# Fitting antibody loops to a carboxymuconolactone decarboxylase family protein

A helical surface that mixes nonpolar and charged side chains poses an awkward problem for an antibody. Covering the nonpolar patches is favorable, but nearby polar groups lose water in the process and need new partners. Here that surface belongs to a carboxymuconolactone decarboxylase family protein from Burkholderiales, and the binder is an antibody Fv. All structures and binding effects below are computed, and it would take experiments to confirm them.

Target sequence: MLTTERKPSSAVLAAANAQAMAHYRDMRVALMPAPGVDTATCEIVLAMQLALRGHEVPFKVHAMRAMAQGVSPSQLEGLLMAGLGVTFVAFEAARALEWLREAQAEAHQSASLPNSNDPGPGPQ

Starting Fv: VH: QVQLQQSGPRLVRPSQTLSLTCAISGDSVSDAWVSWSWIRQSPSRGLEWLGRTYSDYVVWNKYAVSVESRITVNPDTSRNQFTLQLNSVTPEDTALYYCARTNFVVPPPGAFGYWGQGTLVTVSS VL: QSALTQPASVSGSPGQSITISCTGTSSEVGGGSLIHWYQQHPDKAPKVLLYENSKRASGVSSRFSGSKSGNTASLTISGLQAEDQADYHCQSQGIGSPPVFGGGTKLTVL

This is the structural model for those sequences.
Amino acid sequence: MLTTERKPSSAVLAAANAQAMAHYRDMRVALMPAPGVDTATCEIVLAMQLALRGHEVPFKVHAMRAMAQGVSPSQLEGLLMAGLGVTFVAFEAARALEWLREAQAEAHQSASLPNSNDPGPGPQ
Amino acid sequence: QVQLQQSGPRLVRPSQTLSLTCAISGDSVSDAWVSWSWIRQSPSRGLEWLGRTYSDYVVWNKYAVSVESRITVNPDTSRNQFTLQLNSVTPEDTALYYCARTNFVVPPPGAFGYWGQGTLVTVSS
Amino acid sequence: QSALTQPASVSGSPGQSITISCTGTSSEVGGGSLIHWYQQHPDKAPKVLLYENSKRASGVSSRFSGSKSGNTASLTISGLQAEDQADYHCQSQGIGSPPVFGGGTKLTVL
Repeated sequence: MLTTERKPSSAVLAAANAQAMAHYRDMRVALMPAPGVDTATCEIVLAMQLALRGHEVPFKVHAMRAMAQGVSPSQLEGLLMAGLGVTFVAFEAARALEWLREAQAEAHQSASLPNSNDPGPGPQ
Repeated sequence: QVQLQQSGPRLVRPSQTLSLTCAISGDSVSDAWVSWSWIRQSPSRGLEWLGRTYSDYVVWNKYAVSVESRITVNPDTSRNQFTLQLNSVTPEDTALYYCARTNFVVPPPGAFGYWGQGTLVTVSS
Repeated sequence: QSALTQPASVSGSPGQSITISCTGTSSEVGGGSLIHWYQQHPDKAPKVLLYENSKRASGVSSRFSGSKSGNTASLTISGLQAEDQADYHCQSQGIGSPPVFGGGTKLTVL
């Protein structure tokens, strides 16, 4: 996964209507974190929901944000596995684990990669 | 290879603003896999994390409660650096200041794997 | 304010094993929190020694090992050598919490 492949839907939508997407970003900021819940927990919940929904790019973004708040890659792996047999069937859990491993591989190349050029509020 | 080079004044008077710069080579200040921190060290307090900046579309900052009313950490993409501004300093802010890098996923994940050379800042009249 | 407690100093003779403790609250050291260890020689920046309680950073000798039990993390150095004389710091990584360092331990090799 290259940085140019990380353009979220918000960037595409902002090109169509920047003002509407500015309001969308404000809404996202106002909703995070949920009252009485730390940011890391909120990002974990979003990442797990996105993994279940099969949304690779948003999953990676929210998993990364959780890790920025102190969640380790091995802890995210454990959380994905905890869902196996409850919310995830085998291919869903395996898919999300592969995405996490891909994110780690991409991070090994980060010193040479440009930053994201997406000014949007965050992934959908 | 990632390198962090610090610059800034070594003497600051009480009530003034301490300003330090950390120039980055081998990585981007806007790298979405890393955060950039300021950490200081004194004989009485040991190592103390002050704050960090992190970018993925927007800039996310987090500061230690002890300094959050006085601190700002800013990335500067055009110069590939990040800065520390600490307002209203007192002699208790005298310390050896480090900038440091954390990668969230690459071993050692979550640890401060790269450090600047350190800048000893003295706050006195 | 730092919450992690380390002994101020520890000493040992070459060839011996020594252990440095790092104690905090359940949210700092216990539970799902992760502990990193740093070695700092005089006039040098800290260097990652161990991460995630027990994993060795690249190039770190197997003489260095780590563990965590309850609210205490431990760094053990076996086969103590003169170059091990340094300051050692623990640091917690908690979910949703800022990094917290221990007070540091000066290791003297006799």

Antibody residues carry H: for the heavy chain or L: for the light chain, while target residues have no prefix. Numbering runs sequentially along each chain and follows no antibody scheme. Each variant is compared with the parent, meaning the best design up to that point.

## 1. H:Asp56Tyr and L:Gln93Thr

Combining H:Asp56Tyr in CDR-H2 with L:Gln93Thr in CDR-L3 is predicted to destabilize the complex. The first replacement trades a negative charge for an aromatic ring, and the second shortens a polar side chain. Neither the starting design nor this variant can be placed reliably on the target, so contacts offer no explanation, and either replacement could be responsible. Both are dropped.

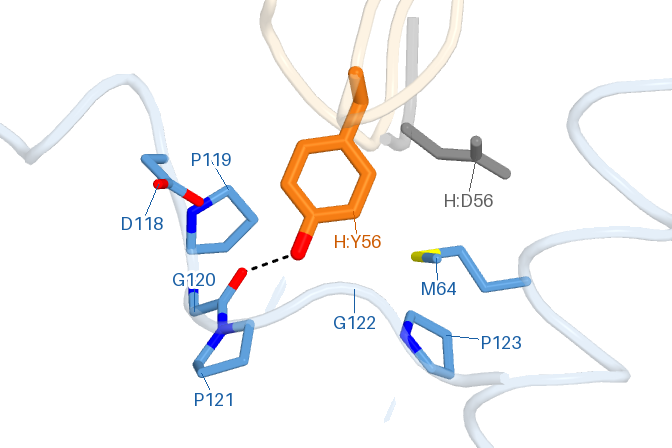
H:Asp56Tyr near target Met64 and Asp118 to Pro123, with the old binder overlaid on the new pose, the old side chain gray, the new one orange and target residues blue. Dashes in these pictures mark polar contacts in a single prediction; some don't hold up in repeat predictions, and the text doesn't count them.

## 2. L:Gln93Met

With L:Gln93Met alone, the modelled interaction gets weaker. Methionine has roughly the reach of glutamine but lacks its hydrogen-bonding amide, which suggests that polarity matters at this CDR-L3 position. The binding geometry is still too uncertain to check that idea. Glutamine stays.

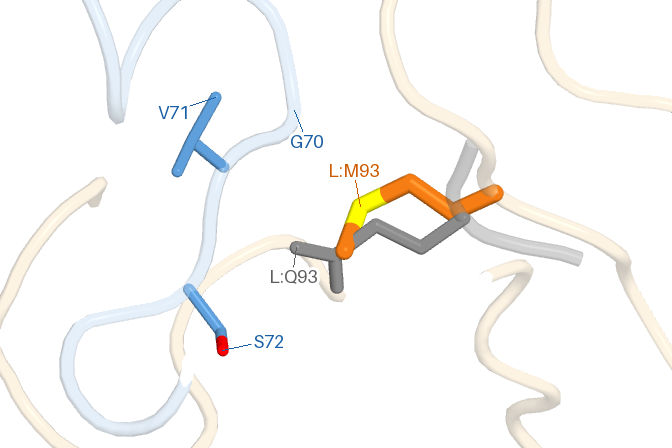
L:Gln93Met beside target Gly70, Val71 and Ser72.

## 3. H:Arg101Ser and L:Gln93Tyr

The pairing of H:Arg101Ser with L:Gln93Tyr is expected to hurt. It removes a positive charge at the base of CDR-H3 and puts a bulky ring into CDR-L3, again without a trustworthy pose. Every variant lacking L:Gln93 has fared worse so far, although the heavy-chain replacement could also account for this result. The parent is unchanged.

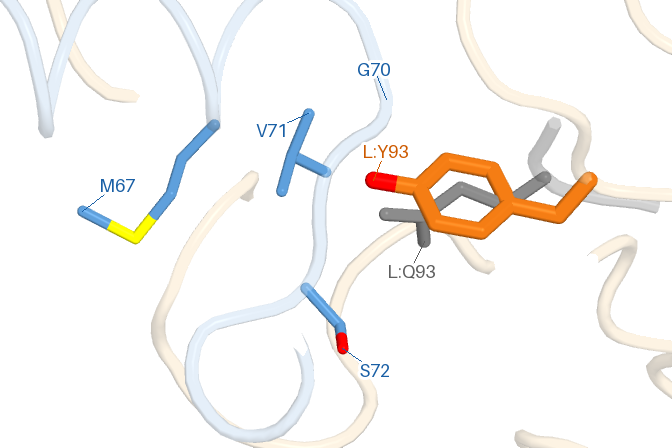
L:Gln93Tyr with target Met67, Gly70, Val71 and Ser72.

## 4. H:Phe104Trp

The modelled interface deteriorates when H:Phe104Trp enlarges an aromatic side chain in CDR-H3. The indole may be harder to accommodate than a phenyl ring, but with the antibody's placement unresolved, no particular clash can be identified. The starting design remains the parent.

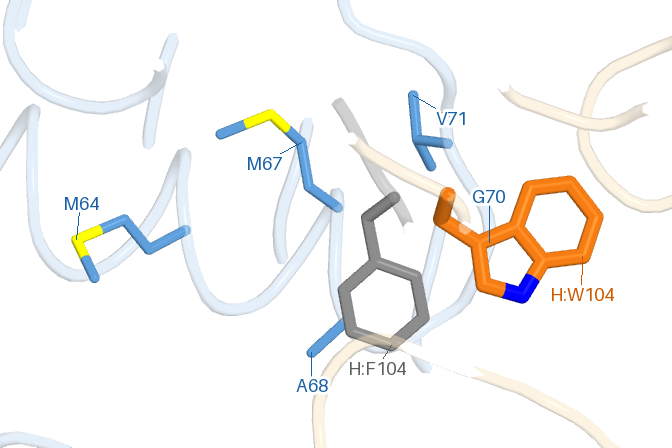
H:Phe104Trp near target Met64, Met67, Ala68, Gly70 and Val71.

## 5. H:Val58Tyr

H:Val58Tyr, in CDR-H2, is predicted to stabilize the complex. The antibody now has a credible pose, in which the tyrosine rests against Gly122 near the target's C-terminus. Tyrosine reaches farther than valine and offers a broad face for packing, which may help the loop settle. That contact is probably only part of the explanation, and the valine's surroundings are too uncertain for comparison. This variant becomes the parent.

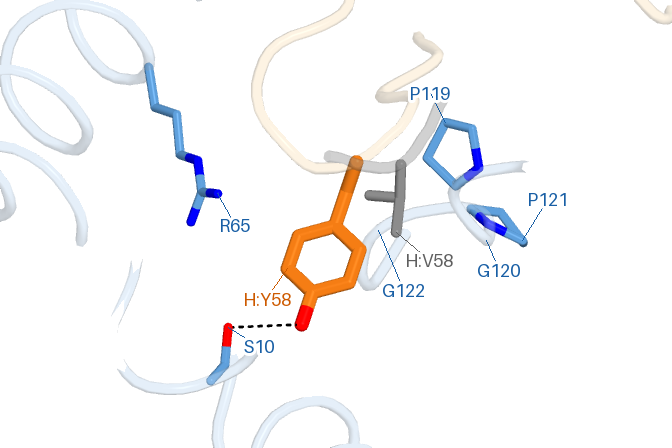
H:Val58Tyr with target Ser10, Arg65 and Pro119 to Gly122.

## 6. H:Tyr57His

Next door in CDR-H2, H:Tyr57His leaves the modelled interaction about as strong as before. The tyrosine lies against Pro8 and Val61, whereas the smaller histidine finds no lasting partner. The antibody also shifts, so that H:Asp56 and H:Tyr58 meet Arg65 while H:Trp60 leaves it. These gains and losses may roughly cancel. The parent keeps H:Tyr57.

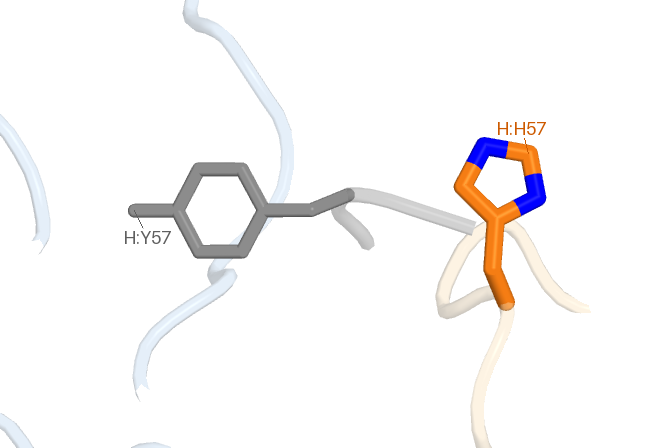
H:Tyr57His with the old binder overlaid on the new pose and no target residue near enough to draw.

## 7. H:Trp33Tyr

The modelled interface improves greatly with H:Trp33Tyr in CDR-H1. Tryptophan sits against the helical residues Met64, Ala103, Glu106 and Ala107. Tyrosine preserves all of that packing, also touches Leu2, and forms a hydrogen bond to Glu106.

The likely advantage is that a phenol suits both sides of this patch: its ring can cover methionine and alanine, while its hydroxyl can serve a carboxylate that is losing access to water. A smaller side chain can thus be the better fit if its polar group is well placed. H:Tyr33 joins H:Tyr58 in the parent.

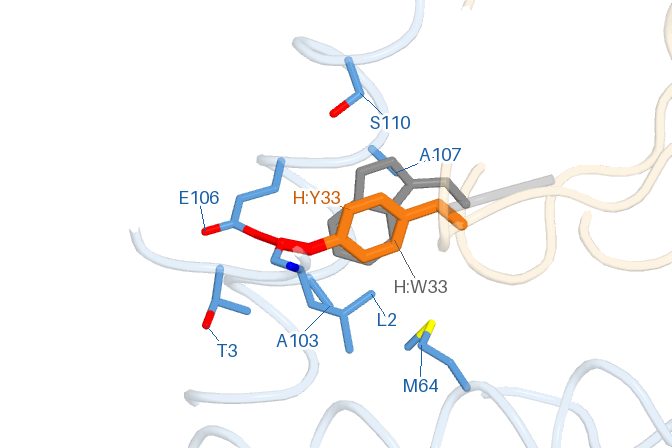
H:Trp33Tyr among target Leu2, Met64, Ala103, Glu106 and Ala107.

## 8. L:Ile95Asn

L:Ile95Asn in CDR-L3 makes the modelled interaction weaker. Isoleucine contacts both Val71 and Gln75, but asparagine retains only Val71. The cost plausibly comes from the lost packing and from setting an amide against a valine side chain, which cannot hydrogen-bond to it. Isoleucine is retained.

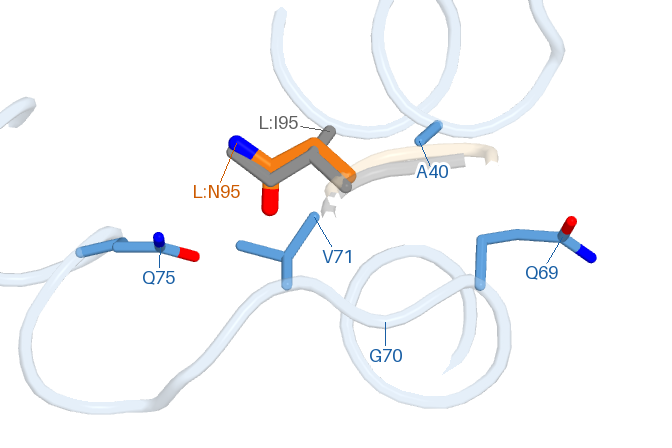
L:Ile95Asn with target Ala40, Gln69, Gly70, Val71 and Gln75.

## 9. H:Trp60Lys and H:Phe104Asn

Together, H:Trp60Lys in CDR-H2 and H:Phe104Asn in CDR-H3 are expected to help. The tryptophan leans on Arg65, while the lysine has no persistent target contact. The asparagine touches Met67 and Ala68, just as phenylalanine does.

The antibody moves as well, bringing H:Asp56 against Arg65, H:Tyr57 against Arg25 and H:Tyr58 against Val29. In exchange, H:Tyr57 leaves Pro8, and hydrogen bonds disappear between H:Arg52 and the Ala68 backbone and between H:Lys62 and Gln69. Removing aromatic bulk may let CDR-H2 seat better on the helices, but neither replacement can be credited separately. Both pass into the parent.

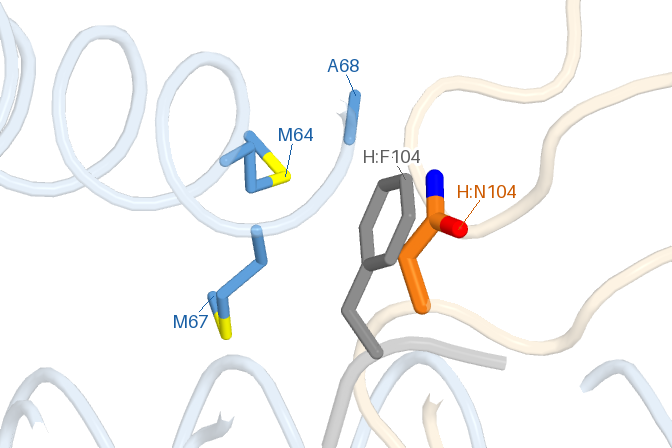
H:Phe104Asn beside target Met64, Met67 and Ala68.

## 10. H:Val105Ile

Predicted stability hardly changes with H:Val105Ile in CDR-H3. Both residues contact Met67 and Gln104 and hydrogen-bond to Gln104 through their own backbone. The larger isoleucine picks up Met64, Pro73 and Ala103 but gives up Ala107. Elsewhere, H:Tyr58 reaches Pro123 and the L:Gly32 backbone loses its hydrogen bond to Gln75, which may offset the extra packing. Valine stays.

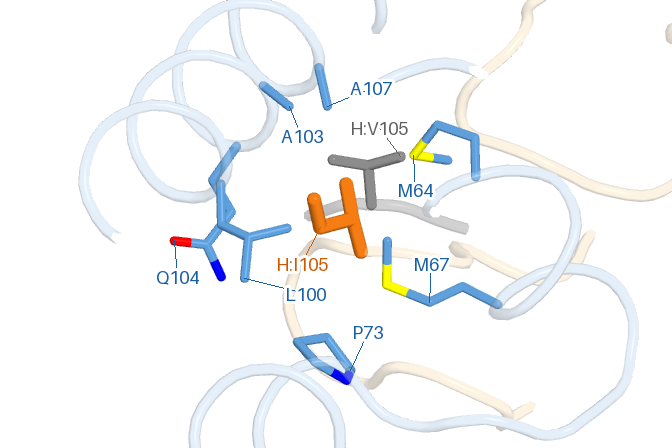
H:Val105Ile among target Met64, Met67, Pro73, Ala103, Gln104 and Ala107.

## 11. L:Ser58Phe

L:Ser58Phe in CDR-L2 is expected neither to help nor to hurt. Although the pose changes, neither serine nor phenylalanine engages the target consistently. A hydrophobic ring presumably earns little without a surface to cover, and it is not carried forward.

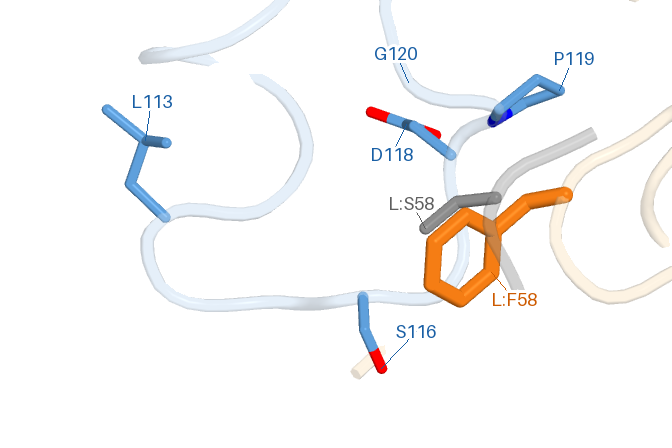
L:Ser58Phe with target Leu113, Ser116 and Asp118 to Gly120.

## 12. H:Pro109Ser

After H:Pro109Ser in CDR-H3, the modelled interface is about as good as the parent's. Serine takes over proline's contact with Pro73, so the rigid ring appears unnecessary for that packing. With no clear gain, the parent keeps its proline.

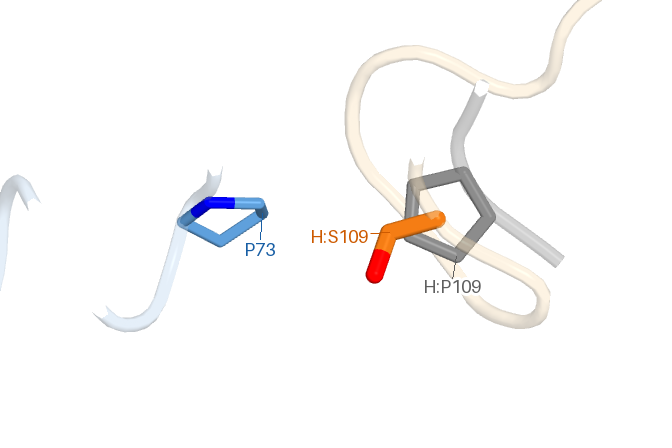
H:Pro109Ser next to target Pro73.

## 13. H:Tyr58Gly

Removing a CDR-H2 side chain through H:Tyr58Gly is predicted to destabilize the complex. In the current parent, this tyrosine lies against Arg25, Arg28, Val29 and Arg65, a good setting for a ring that can pack along arginine side chains and cover a valine. Glycine merely grazes Glu43 and Arg65.

The antibody repositions, restoring the hydrogen bond from H:Arg52 to the Ala68 backbone and bringing H:Tyr57 to Val29. That apparently cannot make up for the missing ring, and glycine's flexibility may add a further cost. H:Tyr58 is kept.

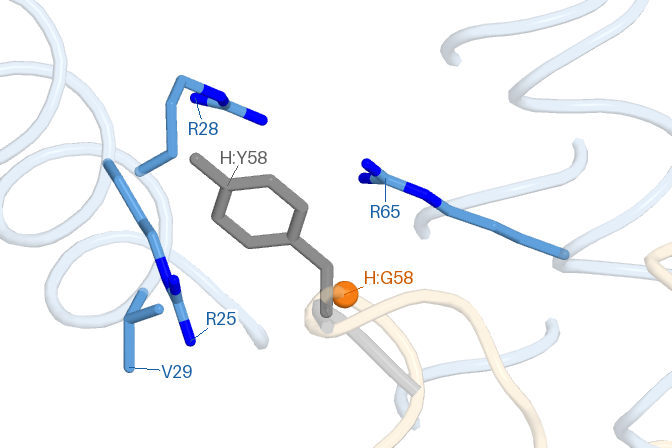
H:Tyr58Gly with target Arg25, Arg28, Val29 and Arg65.

## 14. H:Gly113Ile

H:Gly113Ile, toward the end of CDR-H3, has essentially no effect on predicted binding. Neither residue maintains contact with the target, so the added bulk seems to be tolerated without being useful. The parent stands.

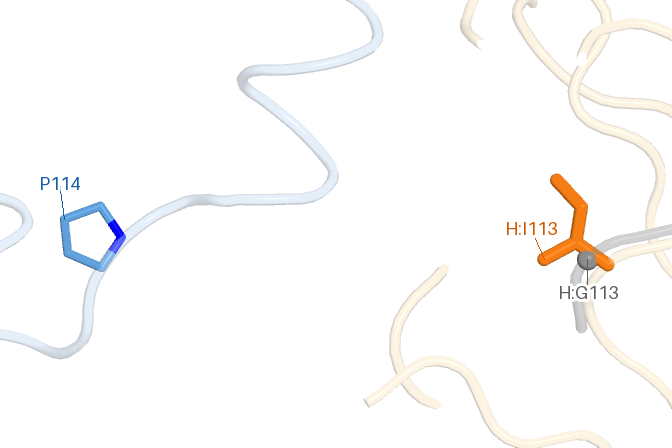
H:Gly113Ile with target Pro114.

## 15. H:Asn104Leu

The modelled interaction holds roughly steady with H:Asn104Leu in CDR-H3. Leucine keeps asparagine's contacts with Met67 and Ala68 and adds Met64. As the pose adjusts, H:Val105 gains Met64 but loses Ala107, and H:Val106 parts from Gln104. A nonpolar side chain looks natural beside methionines, yet here it seems mainly to redistribute the loop's packing. Asparagine remains.

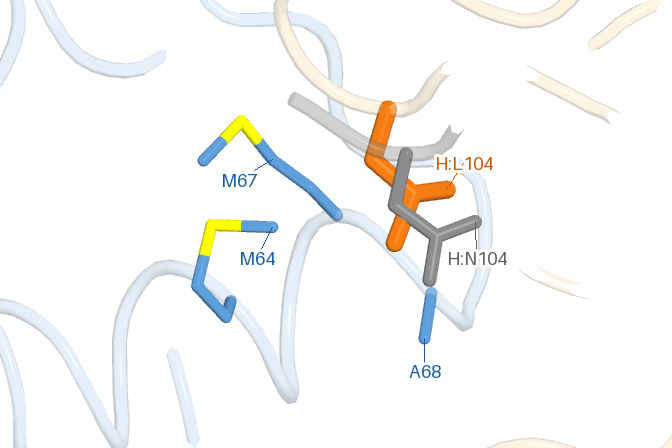
H:Asn104Leu beside target Met64, Met67 and Ala68.

## The best design and what the target asks for

The best design is variant 9, which carries H:Trp33Tyr, H:Val58Tyr, H:Trp60Lys and H:Phe104Asn. Its modelled interface is confidently placed and greatly improved over the start.

Final Fv: VH: QVQLQQSGPRLVRPSQTLSLTCAISGDSVSDAYVSWSWIRQSPSRGLEWLGRTYSDYYVKNKYAVSVESRITVNPDTSRNQFTLQLNSVTPEDTALYYCARTNNVVPPPGAFGYWGQGTLVTVSS VL: QSALTQPASVSGSPGQSITISCTGTSSEVGGGSLIHWYQQHPDKAPKVLLYENSKRASGVSSRFSGSKSGNTASLTISGLQAEDQADYHCQSQGIGSPPVFGGGTKLTVL

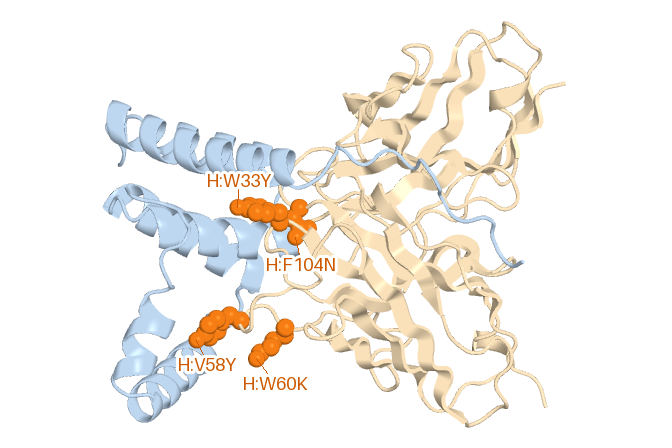
The whole final complex, with the target pale blue, the binder pale orange and side chains that differ from the start shown as orange spheres.

The predictions most clearly favor tyrosine at two heavy-chain positions. H:Tyr33 covers Met64, Ala103 and Ala107 while hydrogen-bonding to Glu106, and it does far better than tryptophan. H:Tyr58 supplies a broad ring for the arginine-rich patch around Val29, and both valine and glycine do worse at that position. Nearby, H:Asp56 forms a salt bridge with Arg65, while H:Tyr54, H:Tyr57 and H:Val59 extend the packing.

CDR-H3 covers Met67, Ala68, Pro73, Gln104, Ala107 and His108, and it appears more permissive. Asparagine and leucine serve similarly at H:104, as do valine and isoleucine at H:105, and proline and serine at H:109.

On the light chain, the models favor nonpolar L:Ile95 against Ile44, Val71 and Gln75. They also favor L:Gln93, whose hydrogen bond to the Gly70 backbone in the final complex may explain why methionine is a poor substitute. Backbone hydrogen bonds from L:Gly32 to Gln75 and from L:Gly96 to Gln69 complete this side of the interface.

The predictions argue against shrinking H:Tyr58, removing the amide of L:Gln93 or putting asparagine at L:95. Tryptophan at H:104 also looks unfavorable, though that comparison lacks a reliable pose. Extra hydrophobic bulk at positions that do not engage the target, such as L:58 and H:113, brings no expected benefit.